Scientist: Which surface of the target does the binder cover?

Colleague: The target is a bacterial PaaI family thioesterase, and the site spans a stretch of β-strand, the helices beside it and nearby loops.

Scientist: Here is the target sequence: MVAVESGRIRMRLSLRPEHLAPNGFLHAAVMITLADTACGYGALANLPQGASNFTTVELKCNFLGTARDGAIACDATPVHLGRSTQVWDAEVRDEASGQRLAMFRCTQLVLWPRS

And here is the starting minibinder, 77 residues long: SEFTYTDPNGDYSATIVGTIPTDEEARKEAARYLRMQHRKYRRRAANTDNEDMKAMWRFLAKLAKGFAKEYGLDIDQ

Predicted structure:
């Protein structure tokens, strides 16, 4: 059959004061947005041939830690690349320590053109 | 193929590995998606007073445009 082509999406952010919430810790919204965007671009780059688009039908994010400085990296990897659905994982980590800051999983519904 | 974008300040970067659709209809849909993402993030940047969120939205908008350009997709409409 067709060889599975895996896309890898890595996003990196060097933290500056504007990325922090008023309490001095990294905004959860920053982490969710990076993960969701990385998974979305991953899905776009890995759509089955003939598919027209995708839409997110489920997502979950667990916040496991936070950061105040340095850099964070978000890595999105495919878990399942089907004709009807795709499942993507993303992790946000503190780049220096490797500490996991967030885990993200989403399900994309693959959209096909009408005949 | 592989595409890397780094914003001018060096605060954000992204690397994308994937394939470009070869089918004309699929390419149109990919372009539509990336155009929508670009417009969405530009709008969010314009509508917030939070400078850290604004910087993030601007990066994501430029990433969408950079991704489209790297794959030869026209989103400048």
């Amino acid at each position: 059959m067709v060889a599975v082509e895996s896309g890898r999406i890595r996003m990196r952010l060097s933290l500056r004061p504007e990325h922090l919430a008023p309490n001095g810790f990294l905004h959860a919204a920053v982490m969710i947005t990076l993960a969701d965007t990385a998974c979305g671009y991953g899905a776009l780059a890995n759509l089955p041939q003939g598919a027209s688009n995708f839409t997110t039908v489920e997502l979950k994010c667990n916040f496991l830690g936070t950061a105040r400085d340095g850099a964070i990296a978000c890595d999105a990897t495919p878990v399942h690349l089907g004709r009807s659905t795709q499942v993507w994982d993303a992790e946000v980590r503190d780049e220096a320590s490797g500490q996991r800051l967030a885990m993200f999983r989403c399900t994309q519904l693959v959209l096909w053109p009408r005949s | 193929s592989e595409f890397t974008y780094t914003d001018p300040n060096g605060d954000y970067s992204a690397t994308i590995v994937g394939t470009i659709p070869t089918d004309e209809e699929a390419r149109k849909e990919a372009a539509r998606y990336l155009r929508m993402q670009h417009r969405k993030y530009r709008r969010r940047a314009a509508n917030t007073d939070n400078e850290d969120m604004k910087a993030m939205w601007r990066f994501l908008a430029k990433l969408a445009k950079g991704f489209a350009k790297e794959y030869g997709l026209d989103i400048d409409q």

How are changes judged?

Colleague: Each variant is compared with the working design, the best one so far. All structures and effects on binding are computed, with nothing measured.

Scientist: What happens with phenylalanine in place of the binder's Tyr12?

Colleague: It scores level with the start, which remains the working design. This removes a hydroxyl from the binder's second strand, but neither version settles reliably on the target, so there are no contacts to interpret.

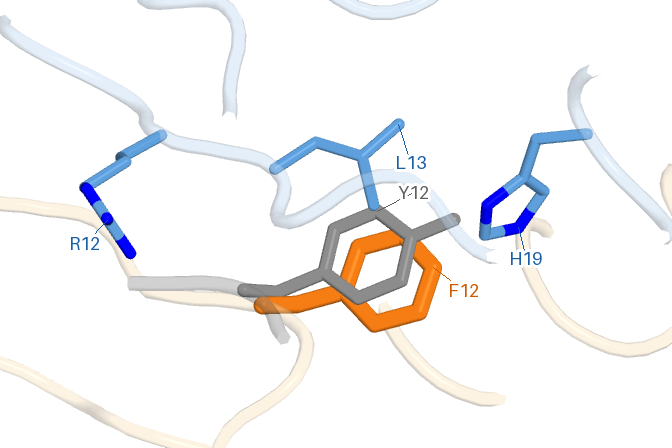
Phenylalanine in place of binder Tyr12 near target Arg12, Leu13 and His19, with the old side chain gray, the new one orange and target residues blue. Dashes in these pictures mark polar contacts in a single prediction; the text counts only contacts that most of the models share.

Scientist: And leucine in place of Tyr12?

Colleague: Again the score hardly moves, and the change is dropped. Trading the ring for a branched aliphatic side chain leaves the binder's placement uncertain.

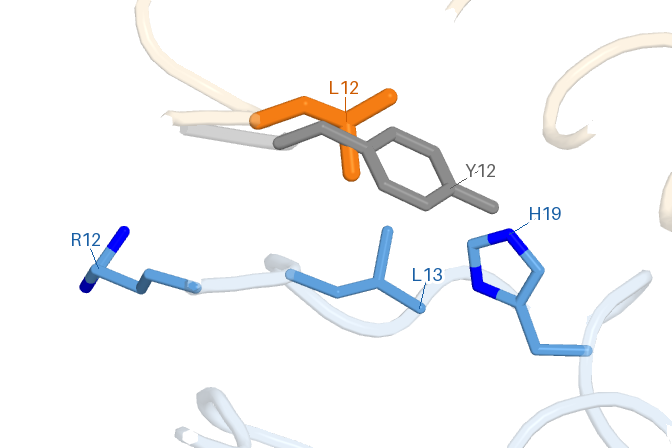
Leucine in place of binder Tyr12, with target Arg12, Leu13 and His19.

Scientist: What about aspartate in place of Ile16, on the same strand?

Colleague: That scores below the start and is discarded. Aspartate is charged and a poor strand former, which may be the cost, though without a dependable pose that is a guess.

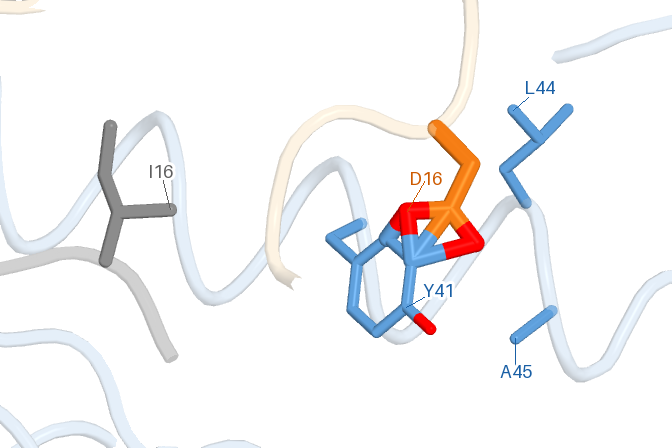
Aspartate in place of binder Ile16, the old binder laid onto the new pose, with target Tyr41, Leu44 and Ala45.

Scientist: Suppose leucine in place of Tyr12 comes with valine in place of Phe67.

Colleague: The pair scores about even with the start and is left behind. Shrinking an aromatic residue in the second helix as well still yields no trustworthy docking.

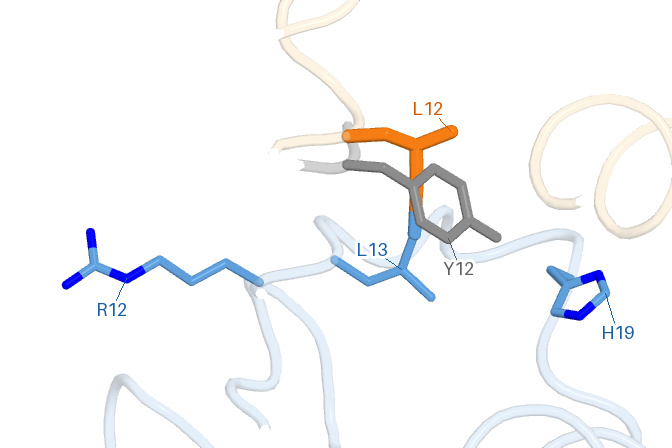
Leucine in place of binder Tyr12 in the paired variant, with target Arg12, Leu13 and His19.

Scientist: How about arginine in place of Tyr12 and threonine in place of Val17?

Colleague: No real difference, so neither is kept. The strand becomes more polar, and the binder's position stays unresolved.

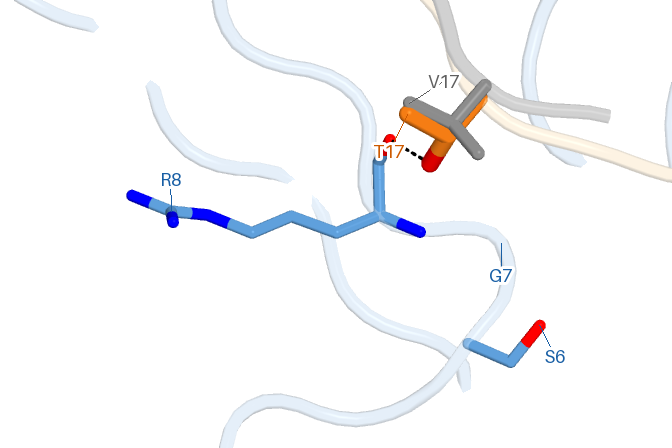
Threonine in place of binder Val17, with target Ser6, Gly7 and Arg8.

Scientist: And isoleucine in place of Gly18, with methionine in place of Tyr33?

Colleague: Together they score below the start, which stays. The strand gains bulk and the first helix loses a ring, but no reliable pose exists to show which matters.

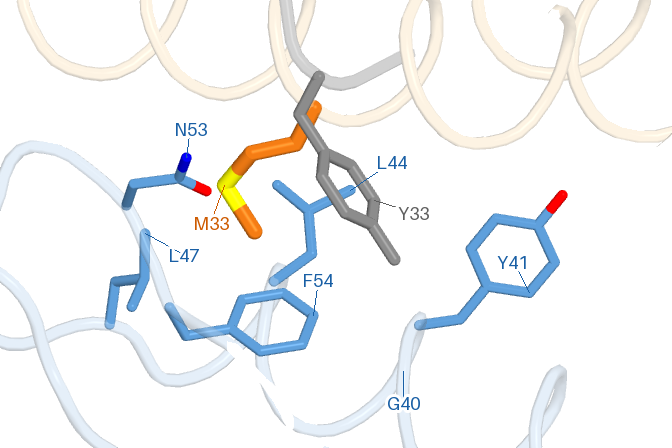
Methionine in place of binder Tyr33, with target Gly40, Tyr41, Leu44, Leu47, Asn53 and Phe54.

Scientist: What does glycine in place of Asp52 do?

Colleague: It scores far above the start and becomes the working design. The binder now has a well-defined pose, with the backbone of Gly52, in its second helix, hydrogen bonding to target His19. Removing the side chain plausibly lets the backbone approach, and it may also relieve repulsion from target Glu18.

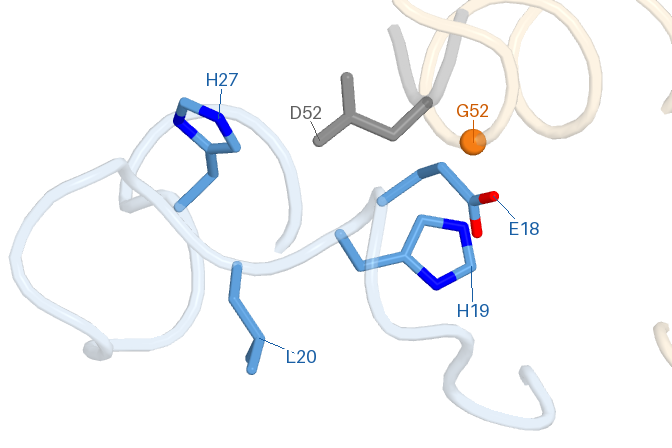
Glycine in place of binder Asp52, with target Glu18, His19, Leu20 and His27.

Scientist: Further along that helix, what about methionine in place of Leu63?

Colleague: This one scores below the working design, so leucine stays. Leucine rests against target Tyr41; methionine does too, and reaches target Met11. Binder Tyr33 and Leu60 also pick up packing, on target Asn53 and Thr37. Those additions don't explain the drop, though methionine's flexibility could carry a cost.

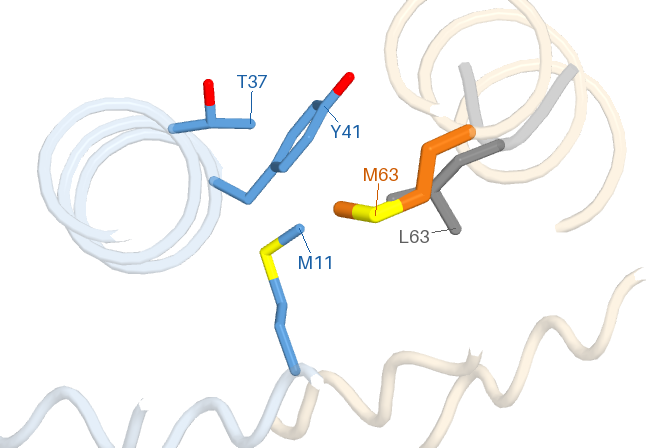
Methionine in place of binder Leu63, with target Met11, Thr37 and Tyr41.

Scientist: Now take methionine in place of Tyr12 together with tyrosine in place of Trp57.

Colleague: The variant scores well above the working design, a large gain, and both changes carry forward. Met12 keeps tyrosine's packing on target Leu13 but gives up its hydrogen bond to target His19. In the second helix, Tyr57 only grazes target Thr33, which tryptophan packs against. Binder Asp11 and Met56 also lose packing, on target Ser14 and Leu13. Smaller side chains may let the binder seat better, but the contacts don't show why, and neither change can take the credit alone.

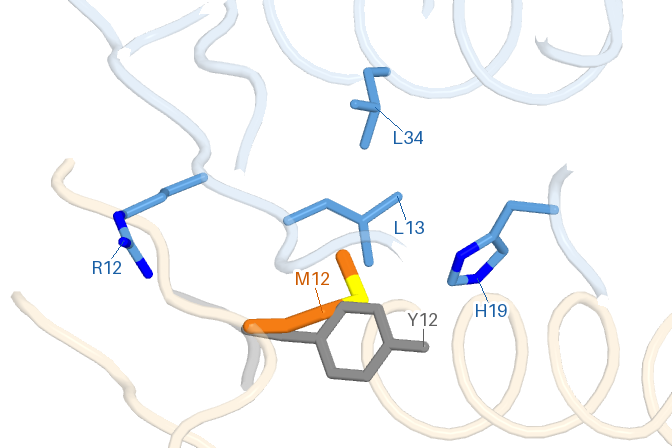
Methionine in place of binder Tyr12, with target Arg12, Leu13, His19 and Leu34.

Scientist: What of asparagine in place of Thr22 and threonine in place of Met56?

Colleague: They score below the working design and are dropped. Loop residue Thr22 brushes target Gln49, while asparagine holds no lasting contact. Met56 lies against target Val30 and Thr33, whereas the shorter, more polar threonine just skims target His19 and Leu34. Contacts shift nearby, including Tyr57 settling onto target Thr33. Losing methionine's hydrophobic reach is a likely cause, though the pairing prevents certainty.

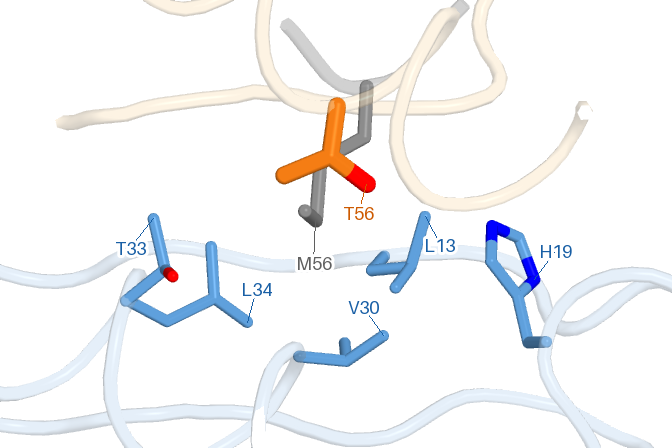
Threonine in place of binder Met56, with target Leu13, His19, Val30, Thr33 and Leu34.

Scientist: And leucine in place of Gly18, by itself?

Colleague: It scores below the working design, so glycine remains. Glycine lightly touches target Ser6, Gly7 and Ala45. Leucine packs on Ala45, but binder Asn50 loses its packing on target Glu18, and Gly52 its hydrogen bond to target His19. Bulk here may tilt the binder away from those partners, which would also fit the earlier variant carrying isoleucine.

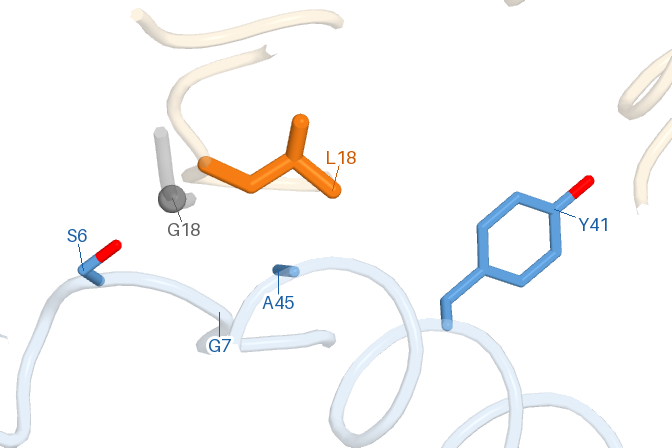
Leucine in place of binder Gly18, with target Ser6, Gly7, Tyr41 and Ala45.

Scientist: What happens with glycine in place of Met12?

Colleague: The two score about the same, and methionine stays. Packing on target Leu13 fades to a light touch there and on target Arg12. Binder Ala64 loses its hydrogen bond to target Tyr41, while new contacts appear, including a hydrogen bond from the Gly10 backbone to target Ser14. Either these compensate or this side chain contributes little.

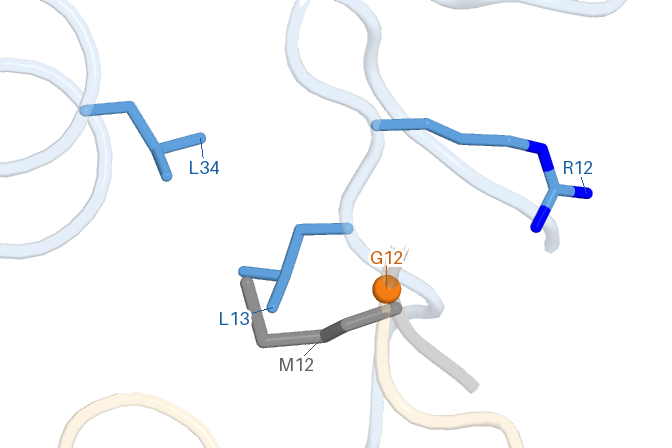
Glycine in place of binder Met12, with target Arg12, Leu13 and Leu34.

Scientist: How does phenylalanine in place of Met53 fare?

Colleague: It scores above the working design and takes over. At this second-helix position, methionine packs on target Ala29 and Val30. Phenylalanine keeps both and adds target His27, while binder Leu60 gains packing on target Met11. A broad, rigid ring probably covers this largely nonpolar patch better than a flexible chain.

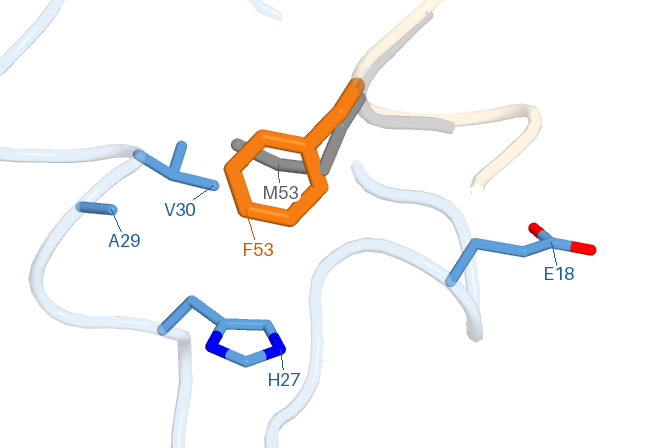
Phenylalanine in place of binder Met53, with target Glu18, His27, Ala29 and Val30.

Scientist: And glutamate in place of Asp11?

Colleague: The score is essentially unchanged, so aspartate is retained. Both acids, in the loop before the second strand, form a salt bridge with target Arg16 and pair backbones with target Ser14. Glutamate drops a further hydrogen bond to Ser14, apparently at little cost.

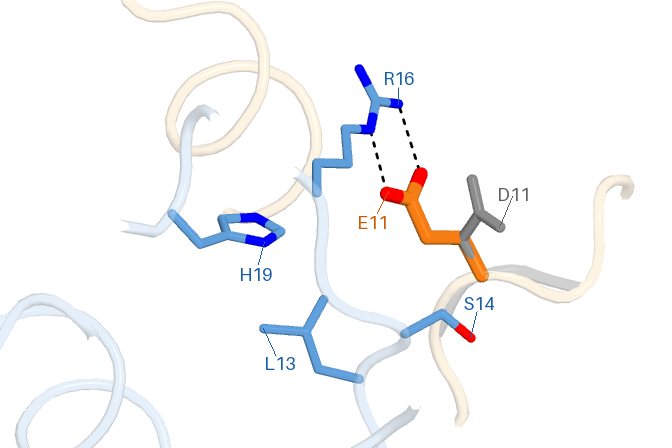
Glutamate in place of binder Asp11, with target Leu13, Ser14, Arg16 and His19.

Scientist: What about valine in place of Ala14 with leucine in place of Ile16?

Colleague: That combination scores below the working design and is set aside. Position 14 still packs on target Met11, and position 16 on target Ile9 and Tyr41. However, the Asp11 salt bridge goes, as does packing by binder Val17 on target Arg8 and by Leu60 on target Met11. The altered shapes may shift the strand, though either change could be responsible.

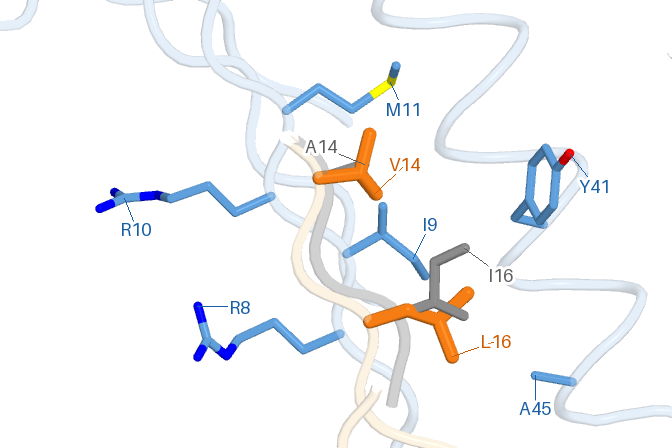
Valine in place of binder Ala14 and leucine in place of Ile16, with target Arg8, Ile9, Arg10, Met11, Tyr41 and Ala45.

Scientist: In the first helix, what does aspartate in place of Glu29 do?

Colleague: It scores on a par with the working design, which stands. Either acid rests on target Ser52. The Asp11 salt bridge to target Arg16 disappears without an evident penalty, suggesting it is dispensable.

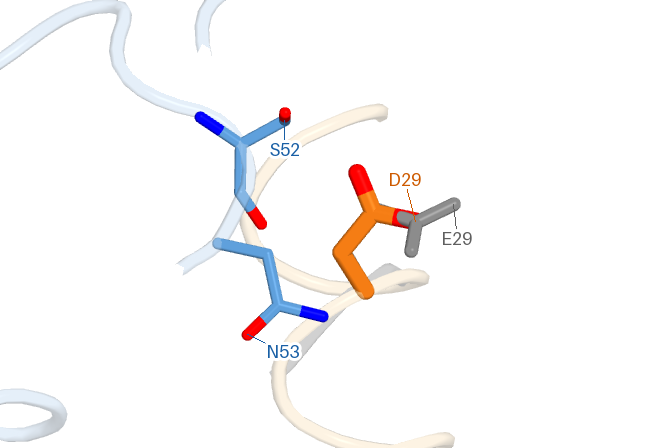
Aspartate in place of binder Glu29, with target Ser52 and Asn53.

Scientist: And tryptophan in place of Tyr33?

Colleague: It scores neither above nor below to any real degree, so tyrosine stays. Tryptophan keeps the packing on target Leu44 and Phe54 and extends to target Gly40 and Tyr41, while the Asp11 salt bridge is again lost. There seems to be room for a larger ring, but no net reward.

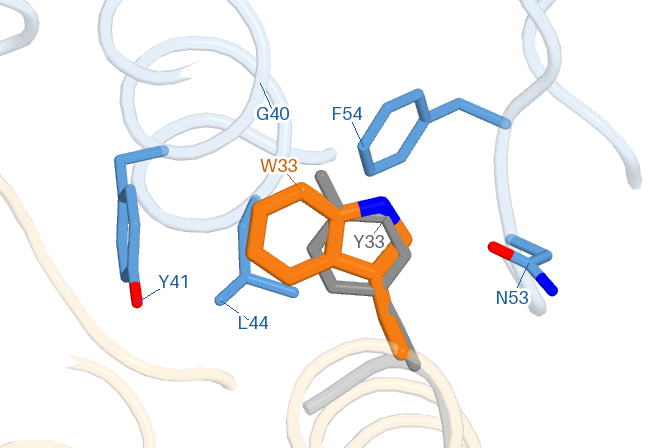
Tryptophan in place of binder Tyr33, with target Gly40, Tyr41, Leu44, Asn53 and Phe54.

Scientist: What about asparagine in place of Thr19?

Colleague: The score holds steady, and threonine is kept. Both make the same backbone-to-backbone hydrogen bond from this loop to target Ala45, so the side chain probably matters little.

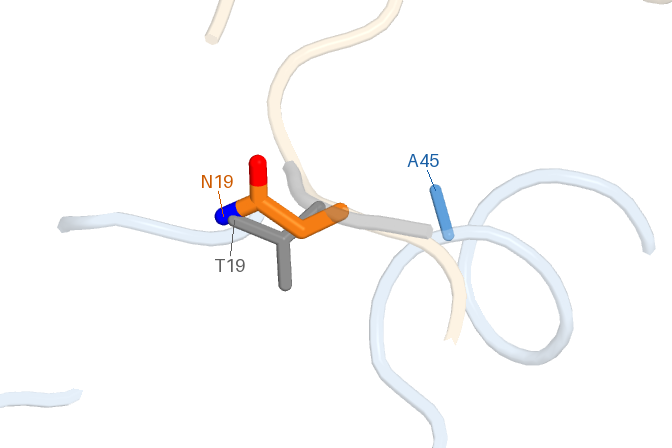
Asparagine in place of binder Thr19, with target Ala45.

Scientist: Which design comes out best overall?

Colleague: The one with glycine in place of Asp52, methionine in place of Tyr12, tyrosine in place of Trp57 and phenylalanine in place of Met53. It scores far above the start, with a confidently predicted interface: SEFTYTDPNGDMSATIVGTIPTDEEARKEAARYLRMQHRKYRRRAANTDNEGFKAMYRFLAKLAKGFAKEYGLDIDQ

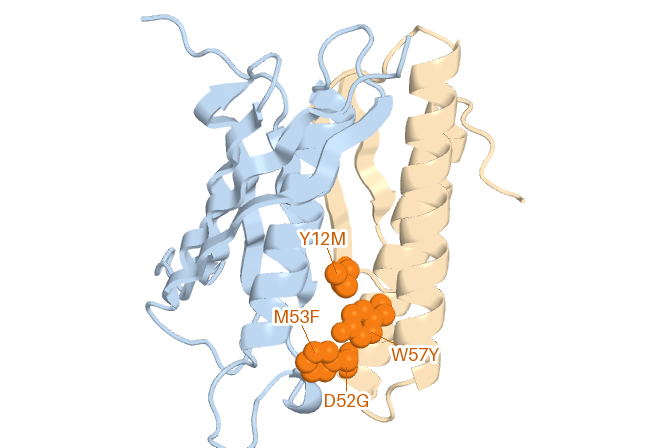
The whole final complex, with the target pale blue, the binder pale orange and side chains that differ from the start as orange spheres.

Scientist: So what does this target want from a binder?

Colleague: The predictions favor strand pairing alongside hydrophobic packing. The backbones of binder Asp11, Ser13, Thr15 and Val17 hydrogen bond along the target from Ser14 to Gly7, with Ala14 and Ile16 packing on target Met11 and Ile9. Binder Ile16, Leu34, Leu63 and Phe67 gather around target Tyr41, and an aromatic ring at binder position 33 covers target Leu44 and Phe54.

At the start of the binder's second helix, they favor glycine at 52, its backbone meeting target His19, and phenylalanine at 53 against target His27, Ala29 and Val30. A long hydrophobic side chain at 56 probably helps too. Binder Met12 and Tyr57 are favored as a pair, although position 12 tolerates glycine, and positions 11, 19 and 29 accept similar residues.

The predictions argue against bulk at binder position 18, aspartate at 16 or 52, methionine at 63, and reshaping 14 and 16 together. Extra contacts alone are a poor guide, since a side chain can gain one while the binder loses its hold elsewhere.